User: The target is the group 2 truncated hemoglobin GlbO from Actinomycetes.

Target sequence: MEAMEPQQQSFYDAVGGAKTFDAIVSRFYEQVAEDEILRPLYPEKDLSGAEARLRMFLEQYWGGPRTYSEQRGHPRLRMRHMPFRITPIERDAWLRCMHTAVASIDAQTLDDERRRELLAYLEMAAHSLVNSAF

Starting binder sequence: PSIDDRVIDAVEDIQQEGVRNGNREEALREIRRLFRQYRPRLSPESRADVERHIDFLAEEVRRERRR

The two are predicted to dock like this:
């Protein structure tokens, strides 16, 4: 097991850690709950579980706690289970909600370059992330 | 798990560790090597998925090098 280089700030810490990811994911799921395209993709009546899973996944990806792996195991199968059922319309709706959520974070908290990288990742992974949040 | 699942899992693990520890260039090299090795055995969908990961990392590496 390799140790992290000492004192290097992760993306997660640099953008405000848990507070920022909670704000992004909470704002995202507020929109999902009301979105006619996205809501039917979530079979459960209460979205709080999906919200928690996505938050833990993103926190882990960007350098935060490894809670997602510790509690849920590797996300591989969920990220691949539904690629054939996600249409461009659904992917675009997902990204619209995420763009709005990320935009809600001020520039002092999420600087332009890190905002760009975060959005680029979300765009790259949208198809898989829709499924893995379940 | 299928060979596709195993390769995608490896790609995502390599990418995540590279992003987490700031070694995106090393992650990109490893993913490209893995992809070259397994590409003939992957479905078109899995190839596209790996290519999206490569494109993401390649752009981030290019931006880091602009200094």
């Amino acid at each position: 097991m390799e140790a992290m280089e000492p004192q290097q700030q992760s993306f997660y810490d640099a953008v405000g850690g848990a507070k920022t990811f909670d704000a992004i994911v909470s704002r995202f799921y507020e929109q999902v709950a009301e979105d006619e395209i996205l809501r039917p993709l979530y079979p459960e009546k209460d979205l709080s579980g999906a919200e928690a899973r996505l938050r833990m996944f993103l926190e882990q990806y960007w350098g935060g706690p490894r809670t997602y792996s510790e509690q849920r195991g590797h996300p591989r199968l969920r990220m691949r289970h539904m690629p054939f059922r996600i249409t461009p319309i659904e992917r675009d709706a997902w990204l619209r909600c995420m763009h709005t959520a990320v935009a809600s974070i001020d520039a002092q908290t999420l600087d332009d370059e890190r905002r760009r990288e975060l959005l680029a990742y979300l765009e790259m992974a949208a198809h898989s992330l829709v499924n893995s949040a379940f | 798990p299928s060979i596709d699942d195993r390769v995608i899992d490896a790609v995502e693990d390599i990418q995540q560790e590279g992003v987490r520890n700031g070694n995106r260039e090393e992650a990109l090299r490893e993913i490209r090597r893995l992809f070259r090795q397994y590409r003939p055995r992957l479905s078109p969908e899995s190839r596209a998925d790996v290519e999206r990961h490569i494109d993401f990392l390649a752009e981030e590496v290019r931006r880091e090098r602009r200094r």

Reply: All structures and binding effects discussed here are computed, and none is measured.

User: Say we engineer R20->M into the binder. Gain, loss, or no real change in binding?

Reply: A predicted loss. R20, in the binder's first helix, hydrogen-bonds to the backbone of target Q60 and G64 and rests against G63 and R66. Methionine's side chain cannot donate those bonds, which may be why the mutant has no reliable docked position.

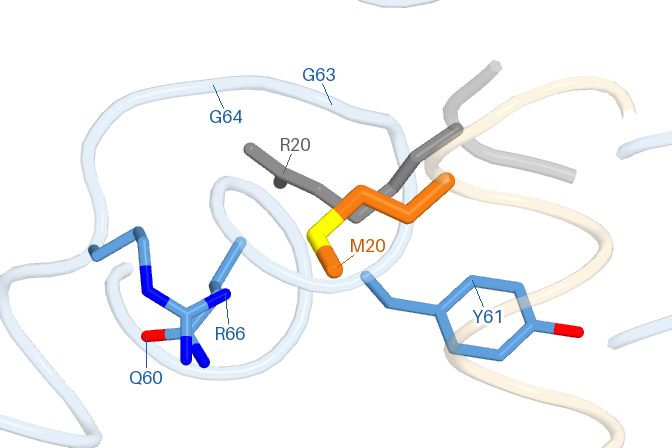
R20->M, with the old side chain gray, the new one orange, and target Q60, Y61, G63, G64 and R66 blue. Throughout, dashed lines are the polar contacts of just the one model drawn; only those that persist from model to model count as bonds in the text.

User: Is the binder improved by D9->P?

Reply: It appears not; predicted binding hardly changes, so the starting design remains the baseline. D9, in the first helix, touches target H74 and forms a salt bridge with R76. Proline gives up the bridge but contacts target H74 and L77, with a backbone hydrogen bond to H74. Elsewhere, binder I8 and D49 reach target R76 and binder E12 meets target H74, while binder R63 loses its bridge to target E113. These changes may cancel out.

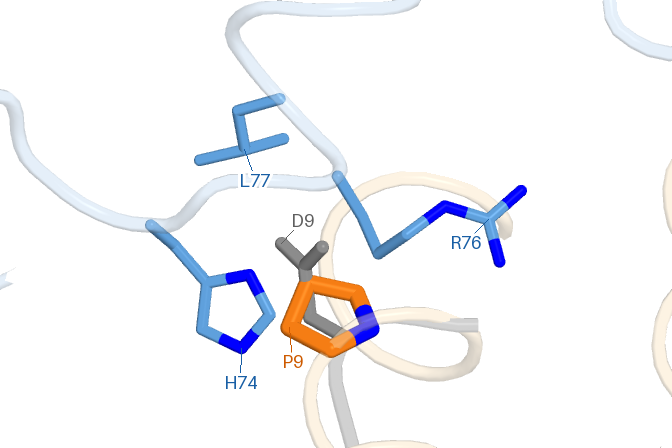
D9->P beside target H74, R76 and L77.

User: After R24->N, how well does the binder bind?

Reply: Far less well, the prediction suggests. R24, in the second helix, pairs with the negative charge of target E117. Asparagine is shorter and neutral, so it probably cannot replace that salt bridge, and no convincing complex emerges.

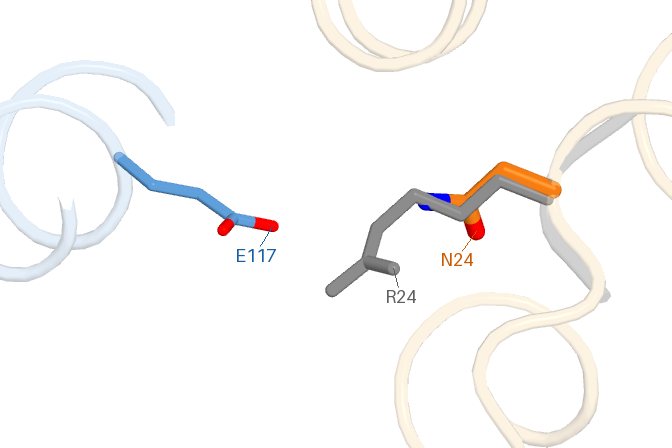
R24->N overlaid on the baseline pose, with target E117.

User: Say we put S46->E into the binder. Gain, loss, or no real change?

Reply: A large predicted loss, leaving the binder's placement uncertain. S46, in the third helix, has no consistent contact with the target, so the contacts don't explain this result.

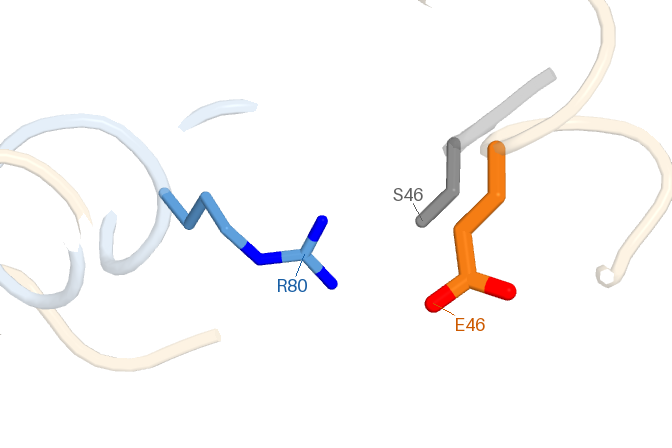
S46->E overlaid on the baseline pose, with target R80.

User: Does E60->Q improve the binder?

Reply: It appears not; modelled binding worsens. E60, in the third helix, lies near the target's acidic E113 and E117 but forms a salt bridge with R116. With neutral glutamine, the binder docks unreliably, suggesting that the attraction is worth more than relief from the neighboring like charges.

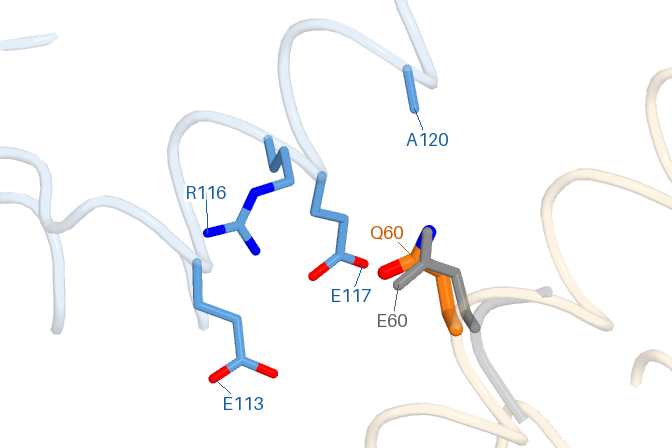
E60->Q among target E113, R116, E117 and A120.

User: How well does the binder bind after R24->W?

Reply: It is expected to bind less well, and has no clear bound arrangement. Tryptophan offers bulk but no charge to pair with target E117. Together with the asparagine mutant, this points to a need for positive charge here.

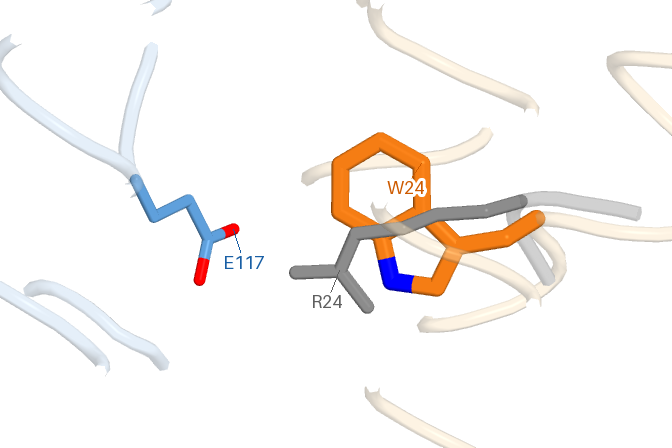
R24->W near target E117.

User: Suppose the binder carries F56->T. Gain, loss, or no real change?

Reply: A large computed loss. F56, in the third helix, lays its ring against target A120, Y121 and M124. Small, polar threonine probably cannot cover that hydrophobic patch, and the mutant cannot be placed with confidence.

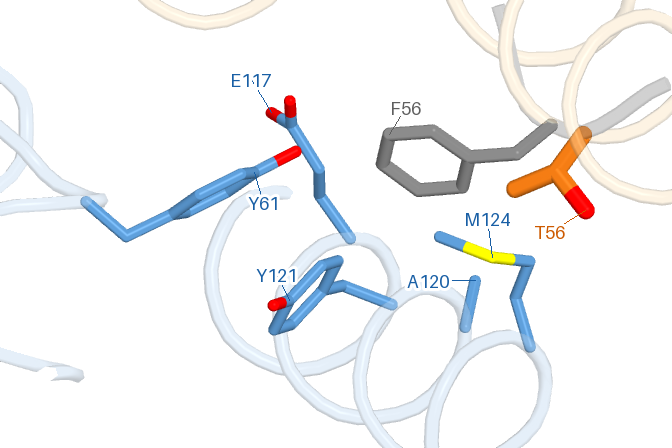
F56->T overlaid on the baseline pose, with target A120, Y121 and M124.

User: Is the binder improved by P1->I?

Reply: It appears not; predicted binding weakens and docking becomes uncertain. P1, at the binder's N-terminus, only grazes target R76, so its contacts offer little explanation.

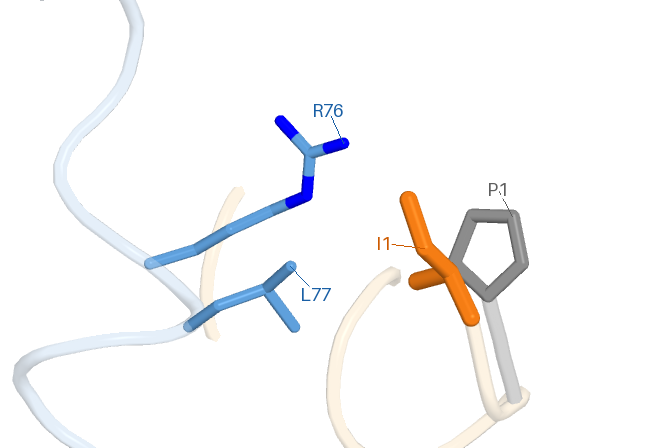
P1->I overlaid on the baseline pose, with target R76 and L77.

User: After R52->E, how well does the binder bind?

Reply: Far less well in the prediction, with no dependable pose. R52, in the third helix, only brushes target M124. Reversing the charge may matter, but that faint contact does not account for the drop.

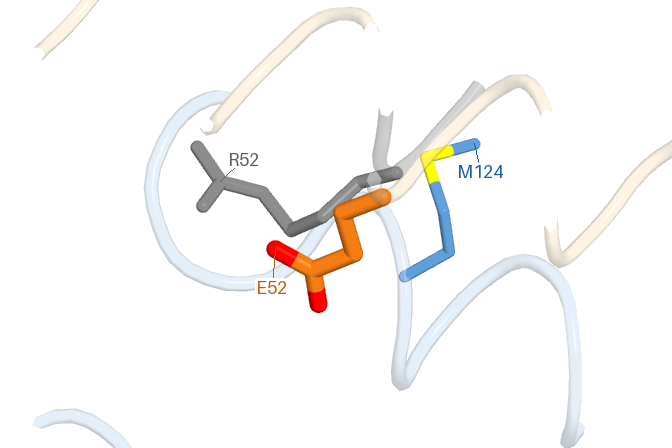
R52->E overlaid on the baseline pose, with target M124.

User: Say we engineer D9->N into the binder. Gain, loss, or no real change?

Reply: A predicted gain, and this mutant becomes the baseline. Asparagine, similar in size to aspartate but neutral, still leans on target R76 while losing the salt bridge and the contact with target H74. As with proline, the bridge seems dispensable, though the contacts don't reveal why asparagine does better.

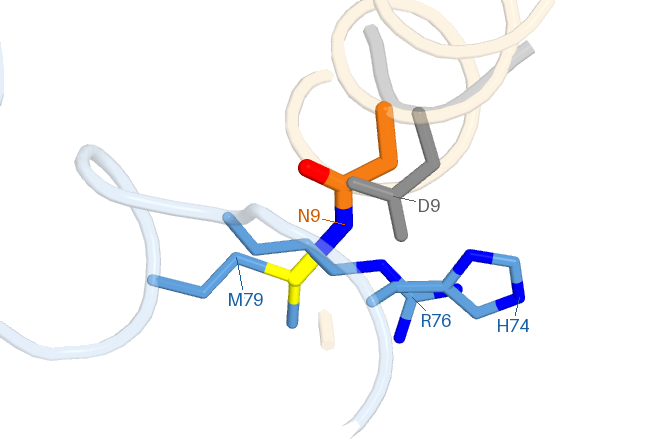
D9->N beside target H74, R76 and M79.

User: Is this new baseline improved by V19->A?

Reply: It appears not; computed binding falls sharply. V19, in the first helix, nestles against the aromatic rings of target Y61 and W62. Alanine probably leaves a gap there, and the mutant finds no convincing fit.

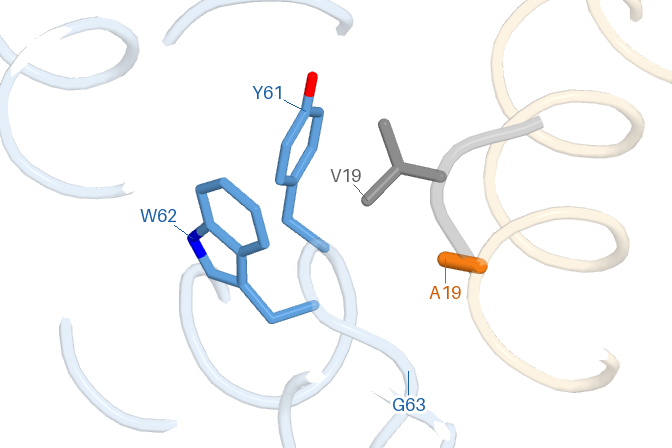
V19->A beside target Y61, W62 and G63.

User: With R52->I, how well does the binder bind?

Reply: It is predicted to bind far less well, again without a reliable placement. A hydrophobic residue might seem suited to target M124, yet it fares badly, as glutamate does. Arginine's charge or reach may contribute in a way its contacts don't show.

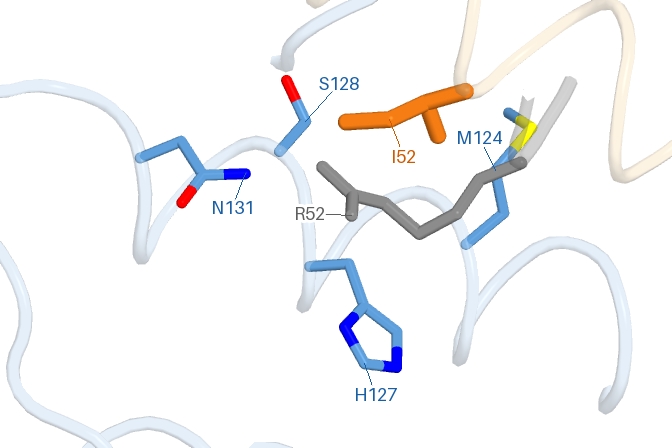
R52->I with target M124, H127, S128 and N131.

User: Say we make the binder swap D13->E. Gain, loss, or no real change?

Reply: A large modelled loss. D13, in the first helix, hydrogen-bonds to target H74, whereas glutamate holds no lasting target contact. The charge is unchanged, so the extra length may be the problem.

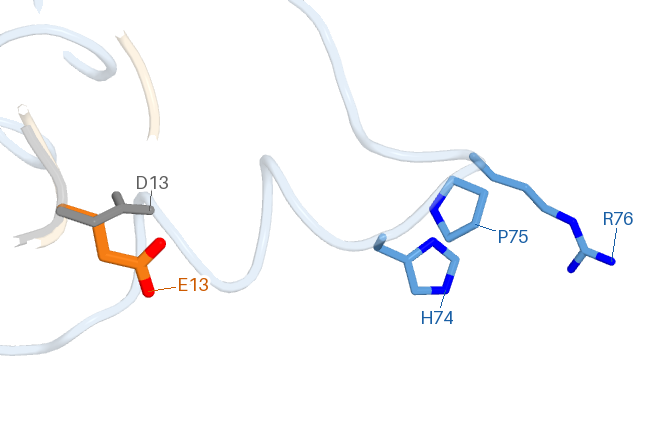
D13->E near target H74, P75 and R76.

User: Is the binder improved by I8->V?

Reply: It appears so; predicted binding improves, and the swap joins D9->N in the baseline. Both isoleucine and valine at this first-helix position lie against target R78. Binder S46 gains a hydrogen bond to that arginine, while binder D13 loses its bond to target H74. The smaller side chain may let the binder settle differently.

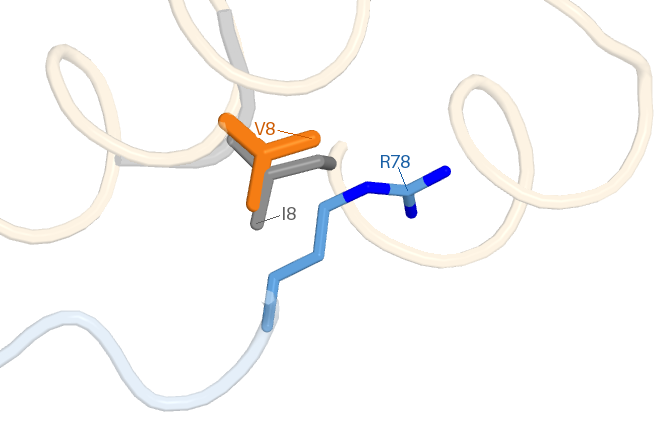
I8->V beside target R78.

User: After P44->A/E45->D, how well does the binder bind?

Reply: Better than before, by prediction, so both swaps enter the baseline. Neither third-helix position makes steady contact with the target, before or after. An effect on the helix itself is possible, but the contacts give no explanation, and neither swap can be credited alone.

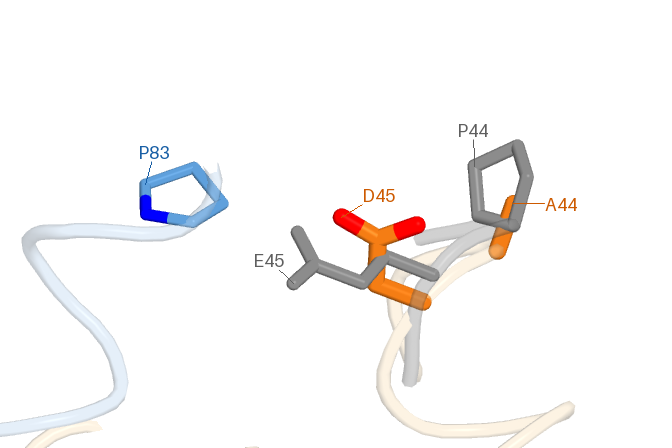
P44->A/E45->D with target P83.

User: Say we try V19->A on this baseline. Gain, loss, or no real change?

Reply: Again a large predicted loss, with no trustworthy docking. The same result in two backgrounds supports the idea that valine's bulk is needed against target Y61 and W62.

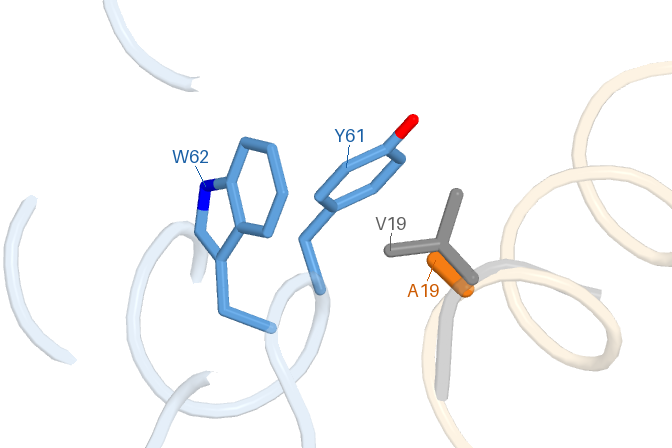
V19->A overlaid on the baseline pose, with target Y61 and W62.

User: Does Q16->I improve the binder?

Reply: It appears not; modelled binding is much worse. Q16, in the first helix, hydrogen-bonds to target Q60 and rests on Y61. Isoleucine touches target Y61 and P75 but cannot make that bond, and the new nonpolar contact apparently does not compensate.

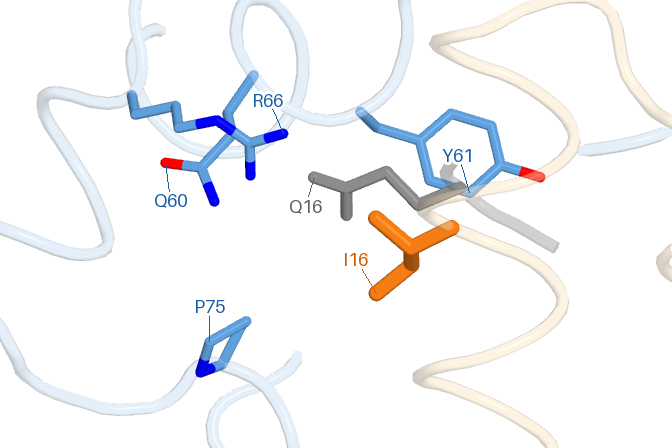
Q16->I among target Q60, Y61, R66 and P75.

User: How well does the binder bind after Q15->H/Q16->I?

Reply: It is expected to bind far less well than the baseline. These neighboring glutamines hydrogen-bond to target Y61 and Q60, respectively, and without them no clear pose emerges. Since Q16->I is very damaging alone, histidine's own effect is unknown.

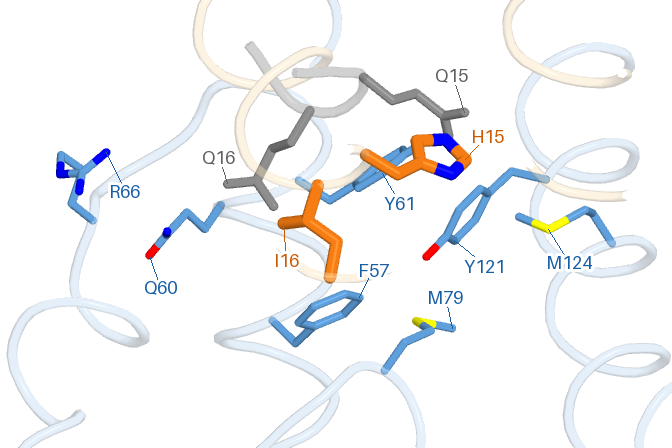
Q15->H/Q16->I with target residues including Q60, Y61 and R66.

User: Say we engineer D13->E into the current baseline. Gain, loss, or no real change?

Reply: A large predicted loss. Here aspartate and glutamate both only skim target H74, so a lost hydrogen bond cannot explain both D13->E results. The longer side chain seems poorly tolerated, for reasons the contacts leave open.

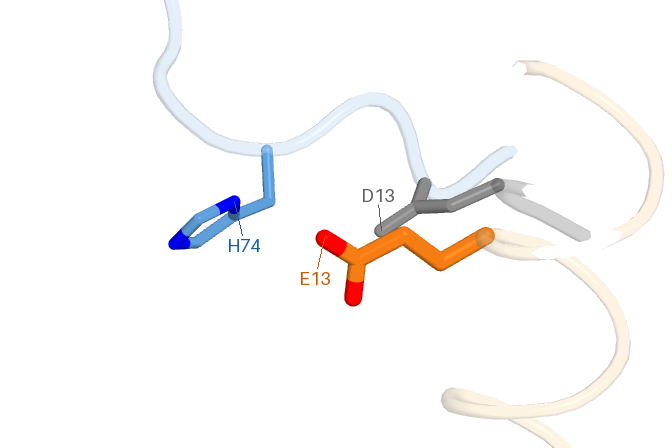
D13->E near target H74.

User: Which design is best overall?

Reply: The one carrying I8->V/D9->N/P44->A/E45->D, which is predicted to bind far better than the start, with a confidently modelled interface.

Final sequence: PSIDDRVVNAVEDIQQEGVRNGNREEALREIRRLFRQYRPRLSADSRADVERHIDFLAEEVRRERRR

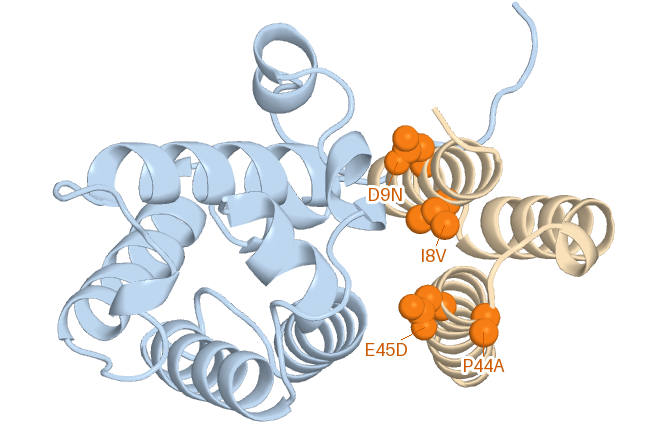
The final complex, with the target pale blue, the binder pale orange, and side chains that differ from the start as orange spheres.

User: What does this target want from a binder?

Reply: The predictions favor two hydrophobic anchors: binder V19 against target Y61 and W62, and the ring of binder F56 against target A120, Y121 and M124. Binder R52 and H53 also meet that methionine.

Around these, they favor polar side chains that hydrogen-bond: binder Q16 to target Q60, and binder R20 to the backbone of target Q60 and G64. They also favor a positive binder R24 opposite target E117. The final model adds support from binder Q15, E12, E17, R63 and R67, though none is tested alone.

At the margins, they prefer the binder's smaller V8, its neutral N9, and A44 with D45 as a pair. They disfavor shrinking either anchor, making Q16 or R20 nonpolar, or neutralizing R24 or E60. They also favor keeping binder P1, D13, S46 and R52, where sparse contacts do not make a swap safe.